Designing a minibinder against a dinitrogenase iron-molybdenum cofactor biosynthesis domain

A tryptophan in a loop was the most distinctive residue of this site, which also offered a phenylalanine, prolines and several arginines. The target was a dinitrogenase iron-molybdenum cofactor biosynthesis domain-containing protein from Lentisphaerota, possibly just one domain of it.

Target sequence: MITLALPIWQGRLSPVFDFCTAVQLYSYCDGVFSAGARLEFVSQDAYGRAALLRGAGVRVLLCGAVSRAHQFALRQAGIELHSHICGEPSALLQAYAAGELHDFRMPGCGRGMRRGCGRGQGRGGRGPGGGRRGAAF

Starting binder, 86 residues: QERAEFAARLVLEYFRSNGEKRLAREAERILATIRDPEDLVRSLVNLIKRAPGLSIDRKEELAWKLALASDLYFDRPEREAERRAQ

Modelled complex:
């Protein structure tokens, strides 16, 4: 059994981990994901939040943007971090199990295809990411 | 810190261009009063999340752009790998 944490905001992975107030826990066992408890953070301290996740048995964190301080604290707590991704929780959990999280990277964070961000859903949105999309807004 | 202010001004320009006058005034106040880059980004992300006239897709995009434009929230290992590949 693997325990995963996802910060969720309005049906999506929260865009910035540092500012989320809670994570939804999931269990992965025998090919099946099950929703668990919602875990609320009591502080904004990176080490305190990492310790809370570790104490809850979290092995894997899927999240959006995350500061270097939080990345370091999470990795020091032994948490497998997949950051700077976006999408709906069910799609992200399936992508984790399939080793396809690189397809869910935020615009401008890497070379992967965008399947969960903005207007695209999976492979059905506008074409894969390109340089132009990382420069605009 | 300069990048955080630049990103914040992009959000301000977005609000102005879309007729979100109240949100633009709040963003201007935040820019005028908050000097710490992390606090600035945090305040603007919270403003974006509360914005009643924005779709969820737009809120998500604005929050990402604000965070990514700030050096505080960039994925350093991936960016370094891209540089080494050049």
């Amino acid at each position: 059994m693997i325990t995963l944490a996802l910060p969720i905001w309005q049906g999506r992975l929260s865009p910035v981990f540092d500012f989320c107030t809670a994570v939804q826990l999931y269990s992965y066992c025998d090919g099946v994901f099950s929703a668990g408890a919602r875990l609320e953070f009591v502080s904004q301290d990176a080490y305190g939040r990492a310790a809370l996740l570790r104490g809850a048995g979290v092995r894997v964190l899927l999240c959006g943007a995350v500061s270097r301080a939080h990345q370091f604290a999470l990795r020091q707590a032994g948490i497998e971090l997949h950051s700077h991704i976006c999408g709906e929780p069910s799609a992200l959990l399936q992508a984790y199990a399939a080793g396809e999280l690189h397809d869910f990277r935020m615009p401008g964070c890497g070379r992967g295809m965008r399947r969960g961000c903005g207007r695209g859903q999976g492979r059905g949105g506008r074409g894969p990411g390109g340089g132009r999309r990382g420069a605009a807004f | 810190q300069e990048r955080a202010e630049f990103a914040a001004r992009l959000v301000l320009e977005y609000f102005r261009s879309n007729g979100e006058k109240r949100l633009a005034r709040e963003a201007e106040r935040i820019l005028a009063t908050i000097r710490d880059p992390e606090d600035l980004v945090r305040s603007l992300v919270n403003l974006i999340k509360r914005a009643p006239g924005l779709s969820i897709d737009r809120k998500e995009e604005l929050a990402w752009k604000l965070a990514l434009a700030s050096d505080l929230y960039f994925d350093r290992p991936e960016r370094e790998a891209e540089r080494r590949a050049q």

All structures and binding effects here were computed rather than measured, and are presumably reasonable guesses. Initially, binder helix 3 lay against target Phe19 and Trp9, while helix 4 met target Trp9, Arg12 and Pro15. Each candidate carried binder mutations and was compared with the parent sequence, the best design up to that point.

1. I56Q/L72T changed Ile56, which rested against target Gln10 and Arg12 from helix 4, and loop residue Leu72, which had no steady contact. The candidate ranked lower, and its pose was uncertain. Losing a nonpolar side chain at 56 may have mattered, but the mutations were not separated.

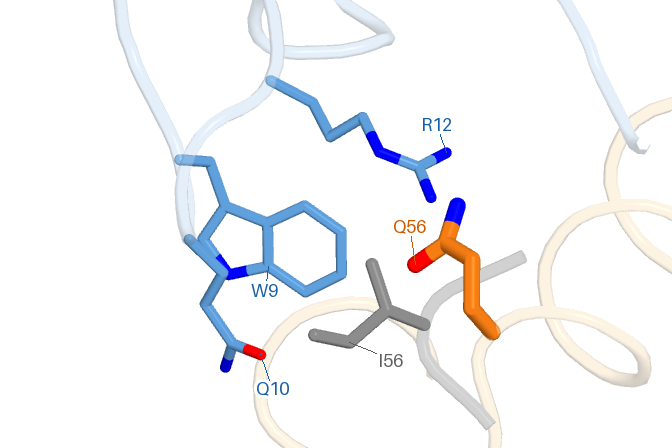
I56Q laid onto the earlier pose near target Trp9, Gln10 and Arg12, with the old side chain gray, the new one orange and target residues blue. In every panel, a dashed line is a polar contact in that particular model; the text goes by what most predictions agree on, which may be fewer bonds.

2. L10A/A63M altered Leu10 in helix 1, which lacked a target partner, and Ala63 in helix 4, which touched target Pro15. Predicted binding was far stronger, and this became the parent sequence. Met63 reached both target Trp9 and Pro15, while Ala10 made no steady contact. The long, flexible methionine plausibly filled space between the rings, although Ala10 may have contributed.

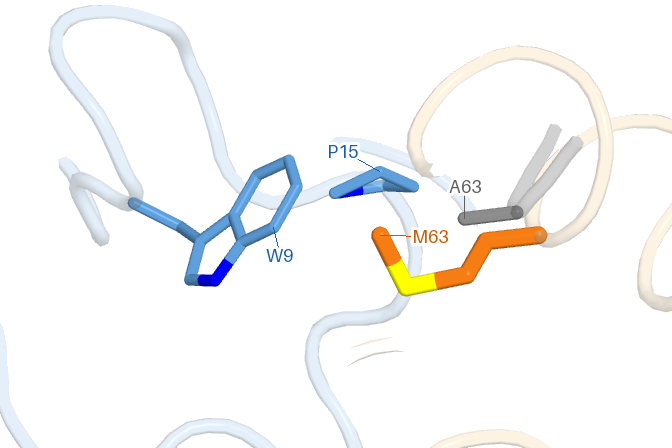
A63M beside target Trp9 and Pro15.

3. M63V/K65V put valines into helix 4, replacing the methionine against target Trp9 and Pro15 and a lysine with no lasting contact. The pair was predicted to impair binding severely. No reliable pose emerged. Valine is short and favors helices less, so lost reach or a weakened helix could have been responsible.

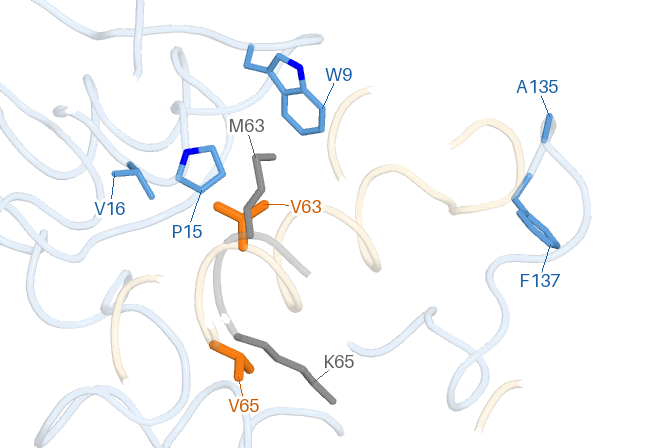
M63V/K65V with target Trp9, Pro15 and Phe137.

4. Y73V/F74S removed aromatic rings from a binder loop, where Tyr73 grazed target Val66 through Arg68 and Phe74 covered target Ala65 through Ser67. The change was predicted to be harmless but was not kept. In a shifted pose, Val73 took over Phe74's partners, while Ser74 formed backbone hydrogen bonds with target Val66 and His84. These perhaps offset the lost salt bridge from binder Asp75 to target Arg68.

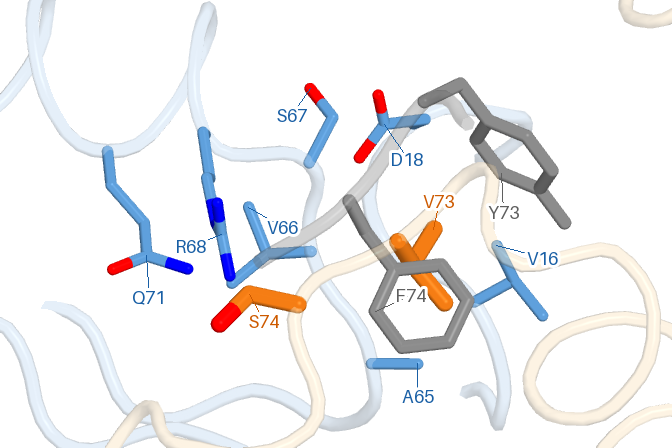
Y73V/F74S along target Ala65, Val66, Ser67 and Arg68.

5. E2S/K49D replaced Glu2, free of steady contacts near the binder's N-terminus, and Lys49 of helix 3, which leaned on target Trp9. This candidate ranked higher and became the parent sequence. Asp49 kept that contact and added a hydrogen bond, as a carboxylate can with an indole NH. The pose shifted, bringing binder Glu60 against target Trp9, and binder Ala10 and Lys65 against target Phe137. The benefit may have come from the bond, the shift or both.

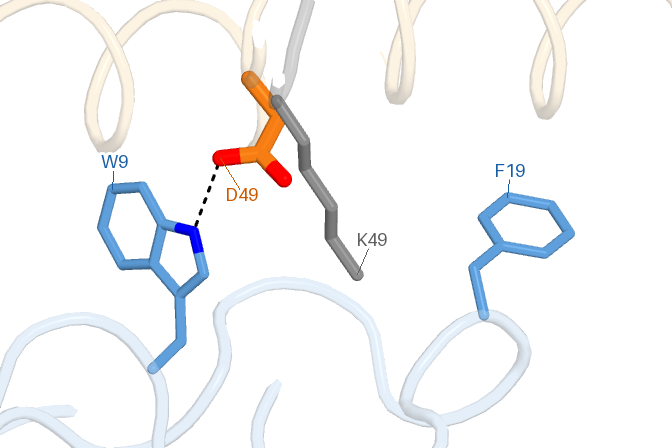
K49D with target Trp9 and Phe19.

6. A10D/R58E introduced acids where Ala10 met target Phe137 and where Arg58, in helix 4, met target Arg133. Predicted binding hardly changed, so the parent sequence stayed. Asp10 only brushed target Phe137, and Glu58 found no partner, suggesting that these contacts with the target's tail contributed little.

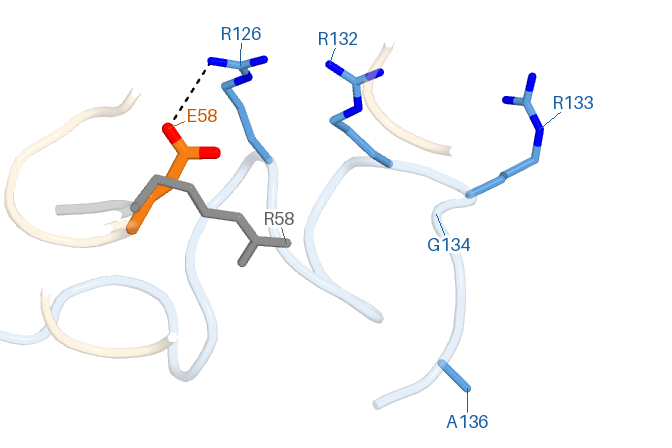
R58E near target Arg126, Arg132 and Arg133.

7. Y14D/R42N changed Tyr14 in helix 1, without a steady contact, and Arg42 in helix 3, which lay on target Phe19. Together they were predicted to diminish binding greatly. The binder adopted a different pose, with Asn42 skimming target Trp9 and Asp14 unengaged. Asparagine may have been too short to cover the phenylalanine, or Asp14 may have disturbed the binder's fold.

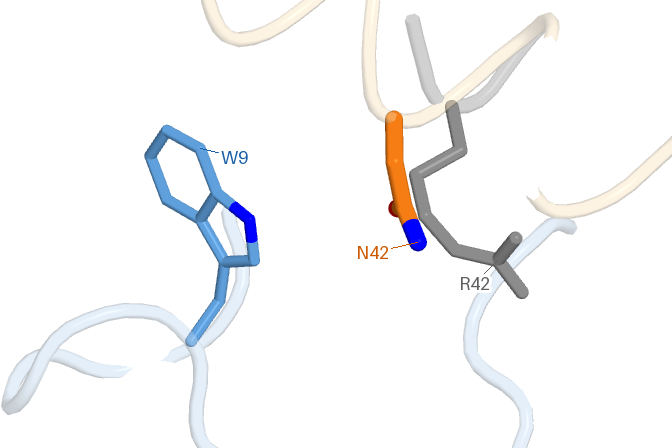
R42N near target Trp9, with the old binder laid onto the new pose.

8. R42W/D49Q exchanged the arginine on target Phe19 and the aspartate bonded to target Trp9. The candidate ranked far lower. Trp42 still touched target Phe19, but binder Val41 no longer did, and Gln49 lost target Trp9. The bulky indole possibly displaced helix 3, though Gln49 could have shared the blame.

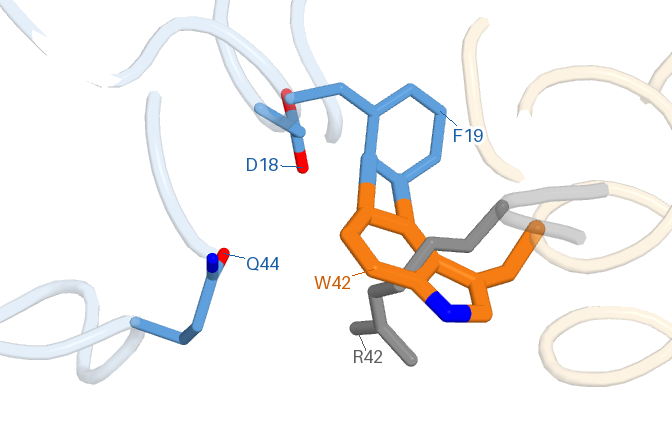
R42W with target Asp18, Phe19 and Gln44.

9. R58Q/L72M replaced Arg58, against target Arg133, and Leu72, in light contact with target Ser67 and Arg68. The ranking was about the same, and neither mutation was retained. Gln58 had no steady partner and Met72 remained peripheral, which suggested that neither position bore much of the interface.

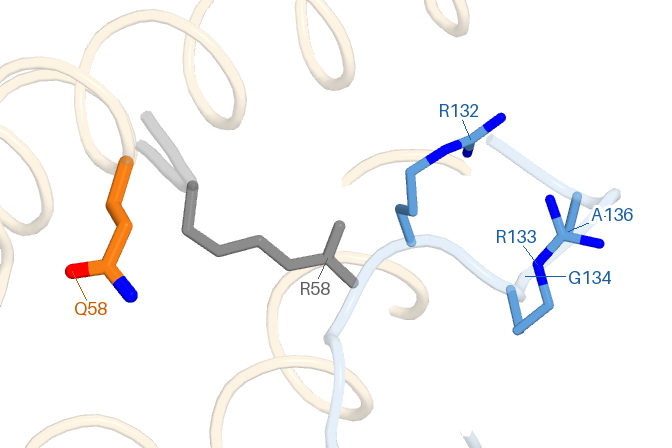
R58Q near target Arg132, Arg133 and Ala136.

10. D49E/E78K lengthened the acid bonded to target Trp9 and reversed the charge of Glu78 in helix 5, then paired with target Arg75. Predicted binding was similar, leaving the parent sequence in place. Glu49 preserved the hydrogen bond. Lys78 lost the salt bridge, but a new one between binder Asp75 and target Arg105 may have compensated.

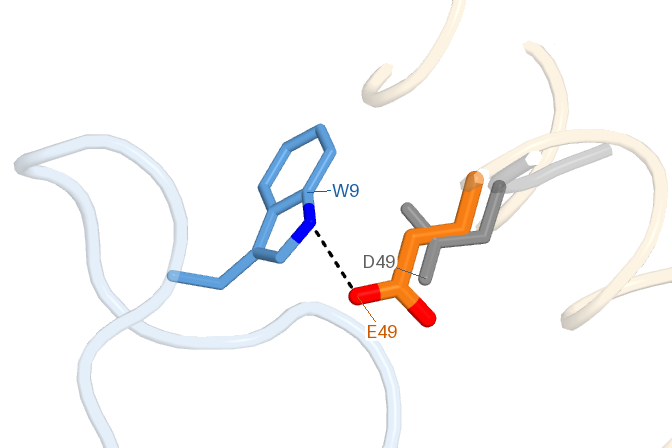
D49E beside target Trp9.

11. E38Q neutralized a helix 3 glutamate that sat near the like charge of target Asp18. It was predicted to be harmless, with no gain to carry forward. Gln38 touched target Phe19 in a shifted pose, so the apparent repulsion had probably cost little.

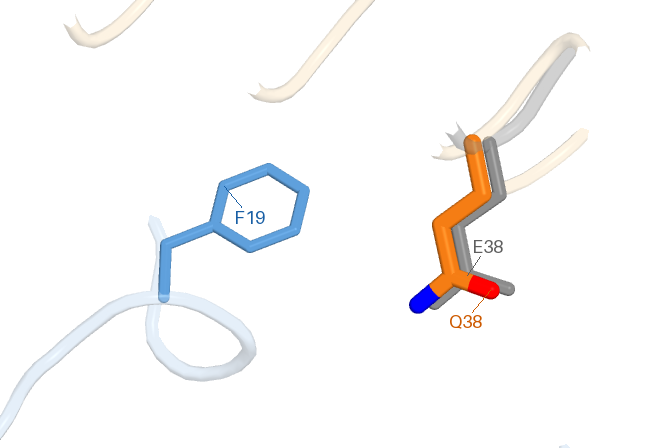
E38Q beside target Phe19.

12. R42N/M63Y altered the arginine on target Phe19 and the methionine spanning target Trp9 and Pro15. Predicted binding was far weaker. In a different pose, Asn42 met target Trp9 and Pro15, while Tyr63 moved to target Met106 and Pro107. A rigid ring may have fitted poorly in methionine's place, but R42N had already accompanied a rearrangement without it.

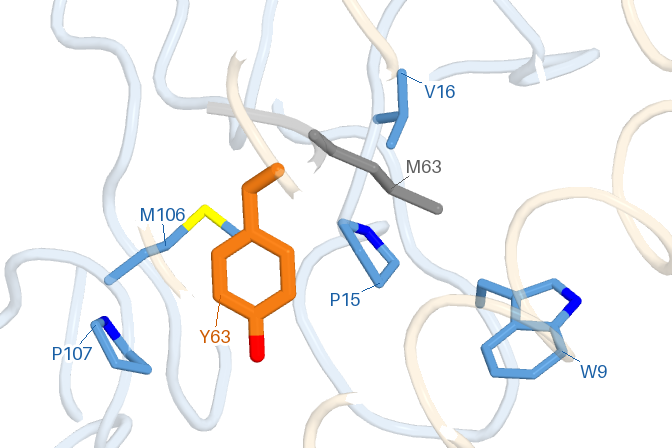
M63Y with target Trp9, Pro15, Met106 and Pro107.

13. K59Y/A67F added aromatics to helix 4, where Lys59 lay along target Trp9 and Ala67 just reached target Val16 and Ala65. They were predicted to be very harmful. Tyr59 met target Trp9 and Pro15, and Phe67 met target Val16, Phe19 and Ala65 through Ser67, but in a different pose. The added bulk probably prevented the earlier fit, despite offering more local contact.

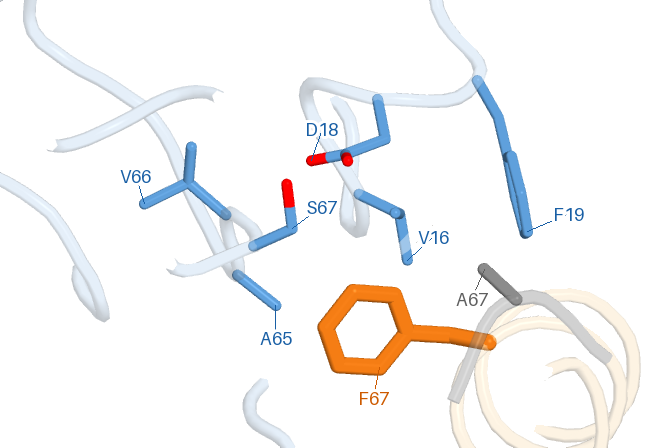
A67F near target Val16, Phe19 and Ala65, with the old binder laid onto the new pose.

14. D49K/E61R restored lysine in place of the aspartate bonded to target Trp9 and replaced Glu61 of helix 4, which grazed target Pro128, Arg133 and Phe137. The candidate ranked about level and was set aside. Lys49 touched target Trp9 without a hydrogen bond, and Arg61 had no steady contact. That bond therefore seemed dispensable, a reason not to credit it alone for candidate 5.

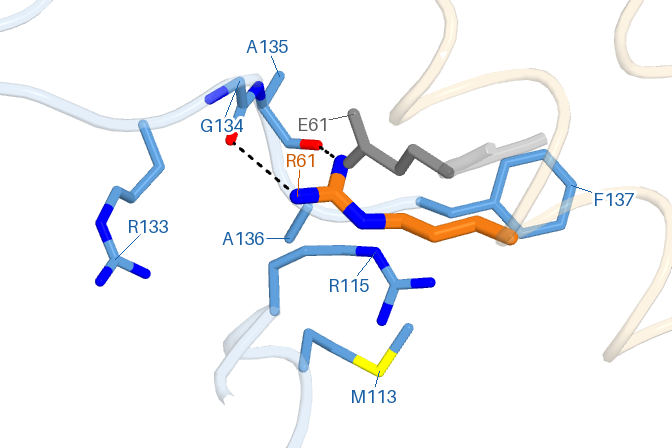
E61R with target Arg115, Arg133 and Phe137.

15. W64M replaced the helix 4 tryptophan nestled against target Pro15, Cys86, Met106 and Pro107. This single mutation was predicted to boost binding and entered the parent sequence. Met64 kept all those partners and added target Cys117, while binder Asp75 gained a salt bridge to target Arg105. A flexible side chain likely followed this nonpolar, sulfur-rich surface better than a flat indole.

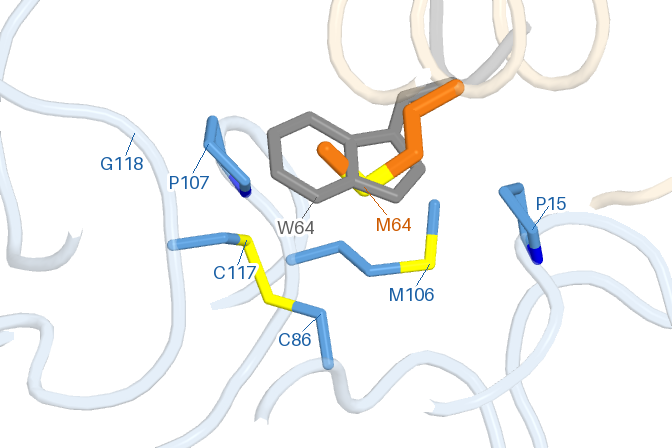
W64M among target Pro15, Cys86, Met106, Pro107 and Cys117.

16. S17R/R76F changed Ser17 in helix 1 and Arg76 in a loop, neither in regular contact with the target. Predicted binding held steady, and the parent sequence remained. Arg17 brushed target Ala135 and Phe76 lay against target Arg68, contacts perhaps too peripheral to matter.

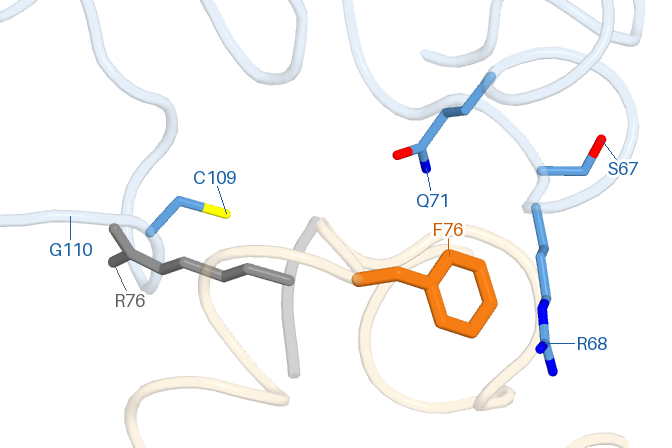
R76F near target Ser67, Arg68 and Gln71.

17. R58K/R76G replaced arginines that both lacked steady target partners at this stage. The mutations were predicted to be neutral and were not adopted. Lys58 stayed unengaged and Gly76 only skimmed target Arg105, consistent with tolerant positions.

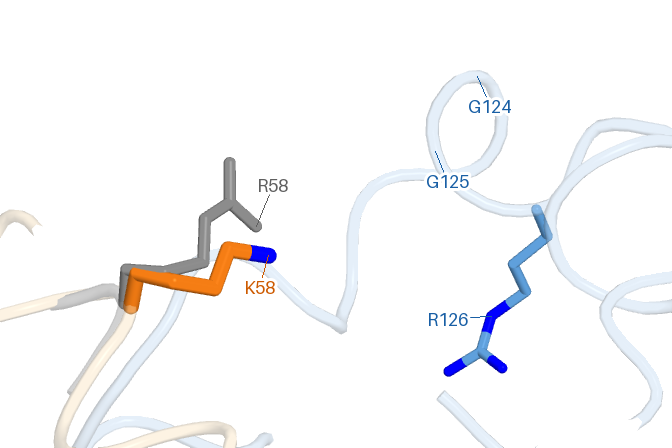
R58K with target Gly124, Gly125 and Arg126.

18. R42M/D49H changed the helix 3 residues resting on target Phe19 and bonded to target Trp9. The pair was predicted to diminish binding sharply. Met42 touched target Asp18 and Phe19, and His49 met target Trp9 without hydrogen bonding. The pose shifted, and binder Tyr73 lost target Val16 and Asp18. Since candidate 14 had tolerated losing that bond, removing Arg42 seemed the likelier cause, though it was never tested alone.

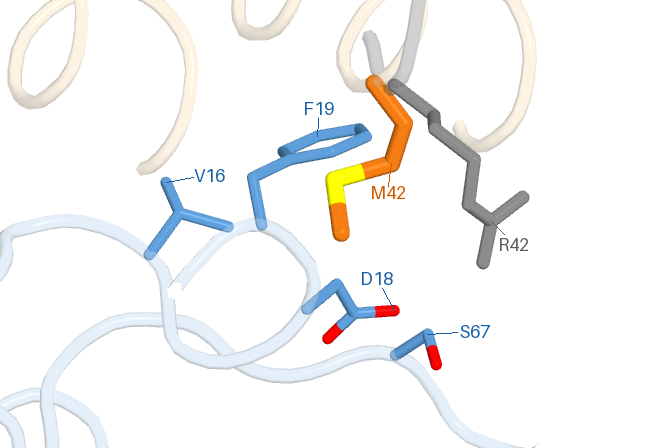
R42M near target Asp18 and Phe19, with the old binder laid onto the new pose.

The best design was candidate 15, which carried E2S/L10A/K49D/A63M/W64M. It ranked far higher than the starting binder, and its interface was predicted with confidence.

Final sequence: QSRAEFAARAVLEYFRSNGEKRLAREAERILATIRDPEDLVRSLVNLIDRAPGLSIDRKEELMMKLALASDLYFDRPEREAERRAQ

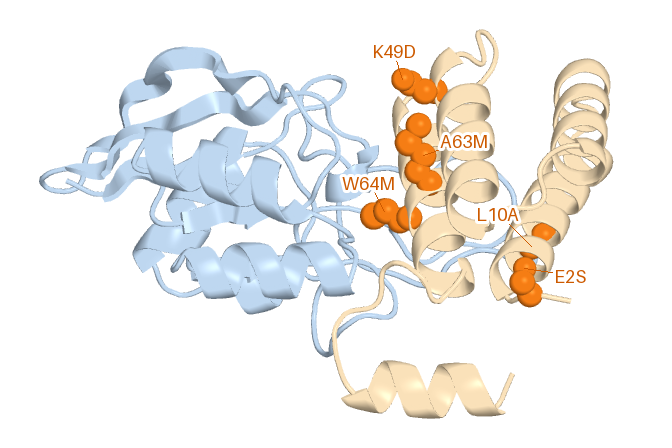
The final complex, with the target pale blue, the binder pale orange and side chains that differ from the start as orange spheres.

Overall, the predictions favored flexible, nonpolar side chains on binder helix 4: methionine at 63 against target Trp9 and Pro15, and methionine at 64 against the target's proline, cysteine and methionine patch. Only the latter's benefit was isolated. Nearby, binder Ile56 and Lys59 flanked target Trp9, and binder Asp57 and Glu60, never varied, formed salt bridges with target Arg12.

On helix 3, the predictions favored keeping Val41, Arg42 and Val45 over target Phe19. Binder position 49 accepted aspartate or glutamate beside target Trp9, and lysine in one combination. Binder positions 38 and 58 and the loop after helix 4 were mostly tolerant. The changes to avoid, each seen only within paired mutations, were replacing binder Arg42, placing valine or tyrosine at 63, adding aromatic bulk at 59 and 67, and putting glutamine at 56.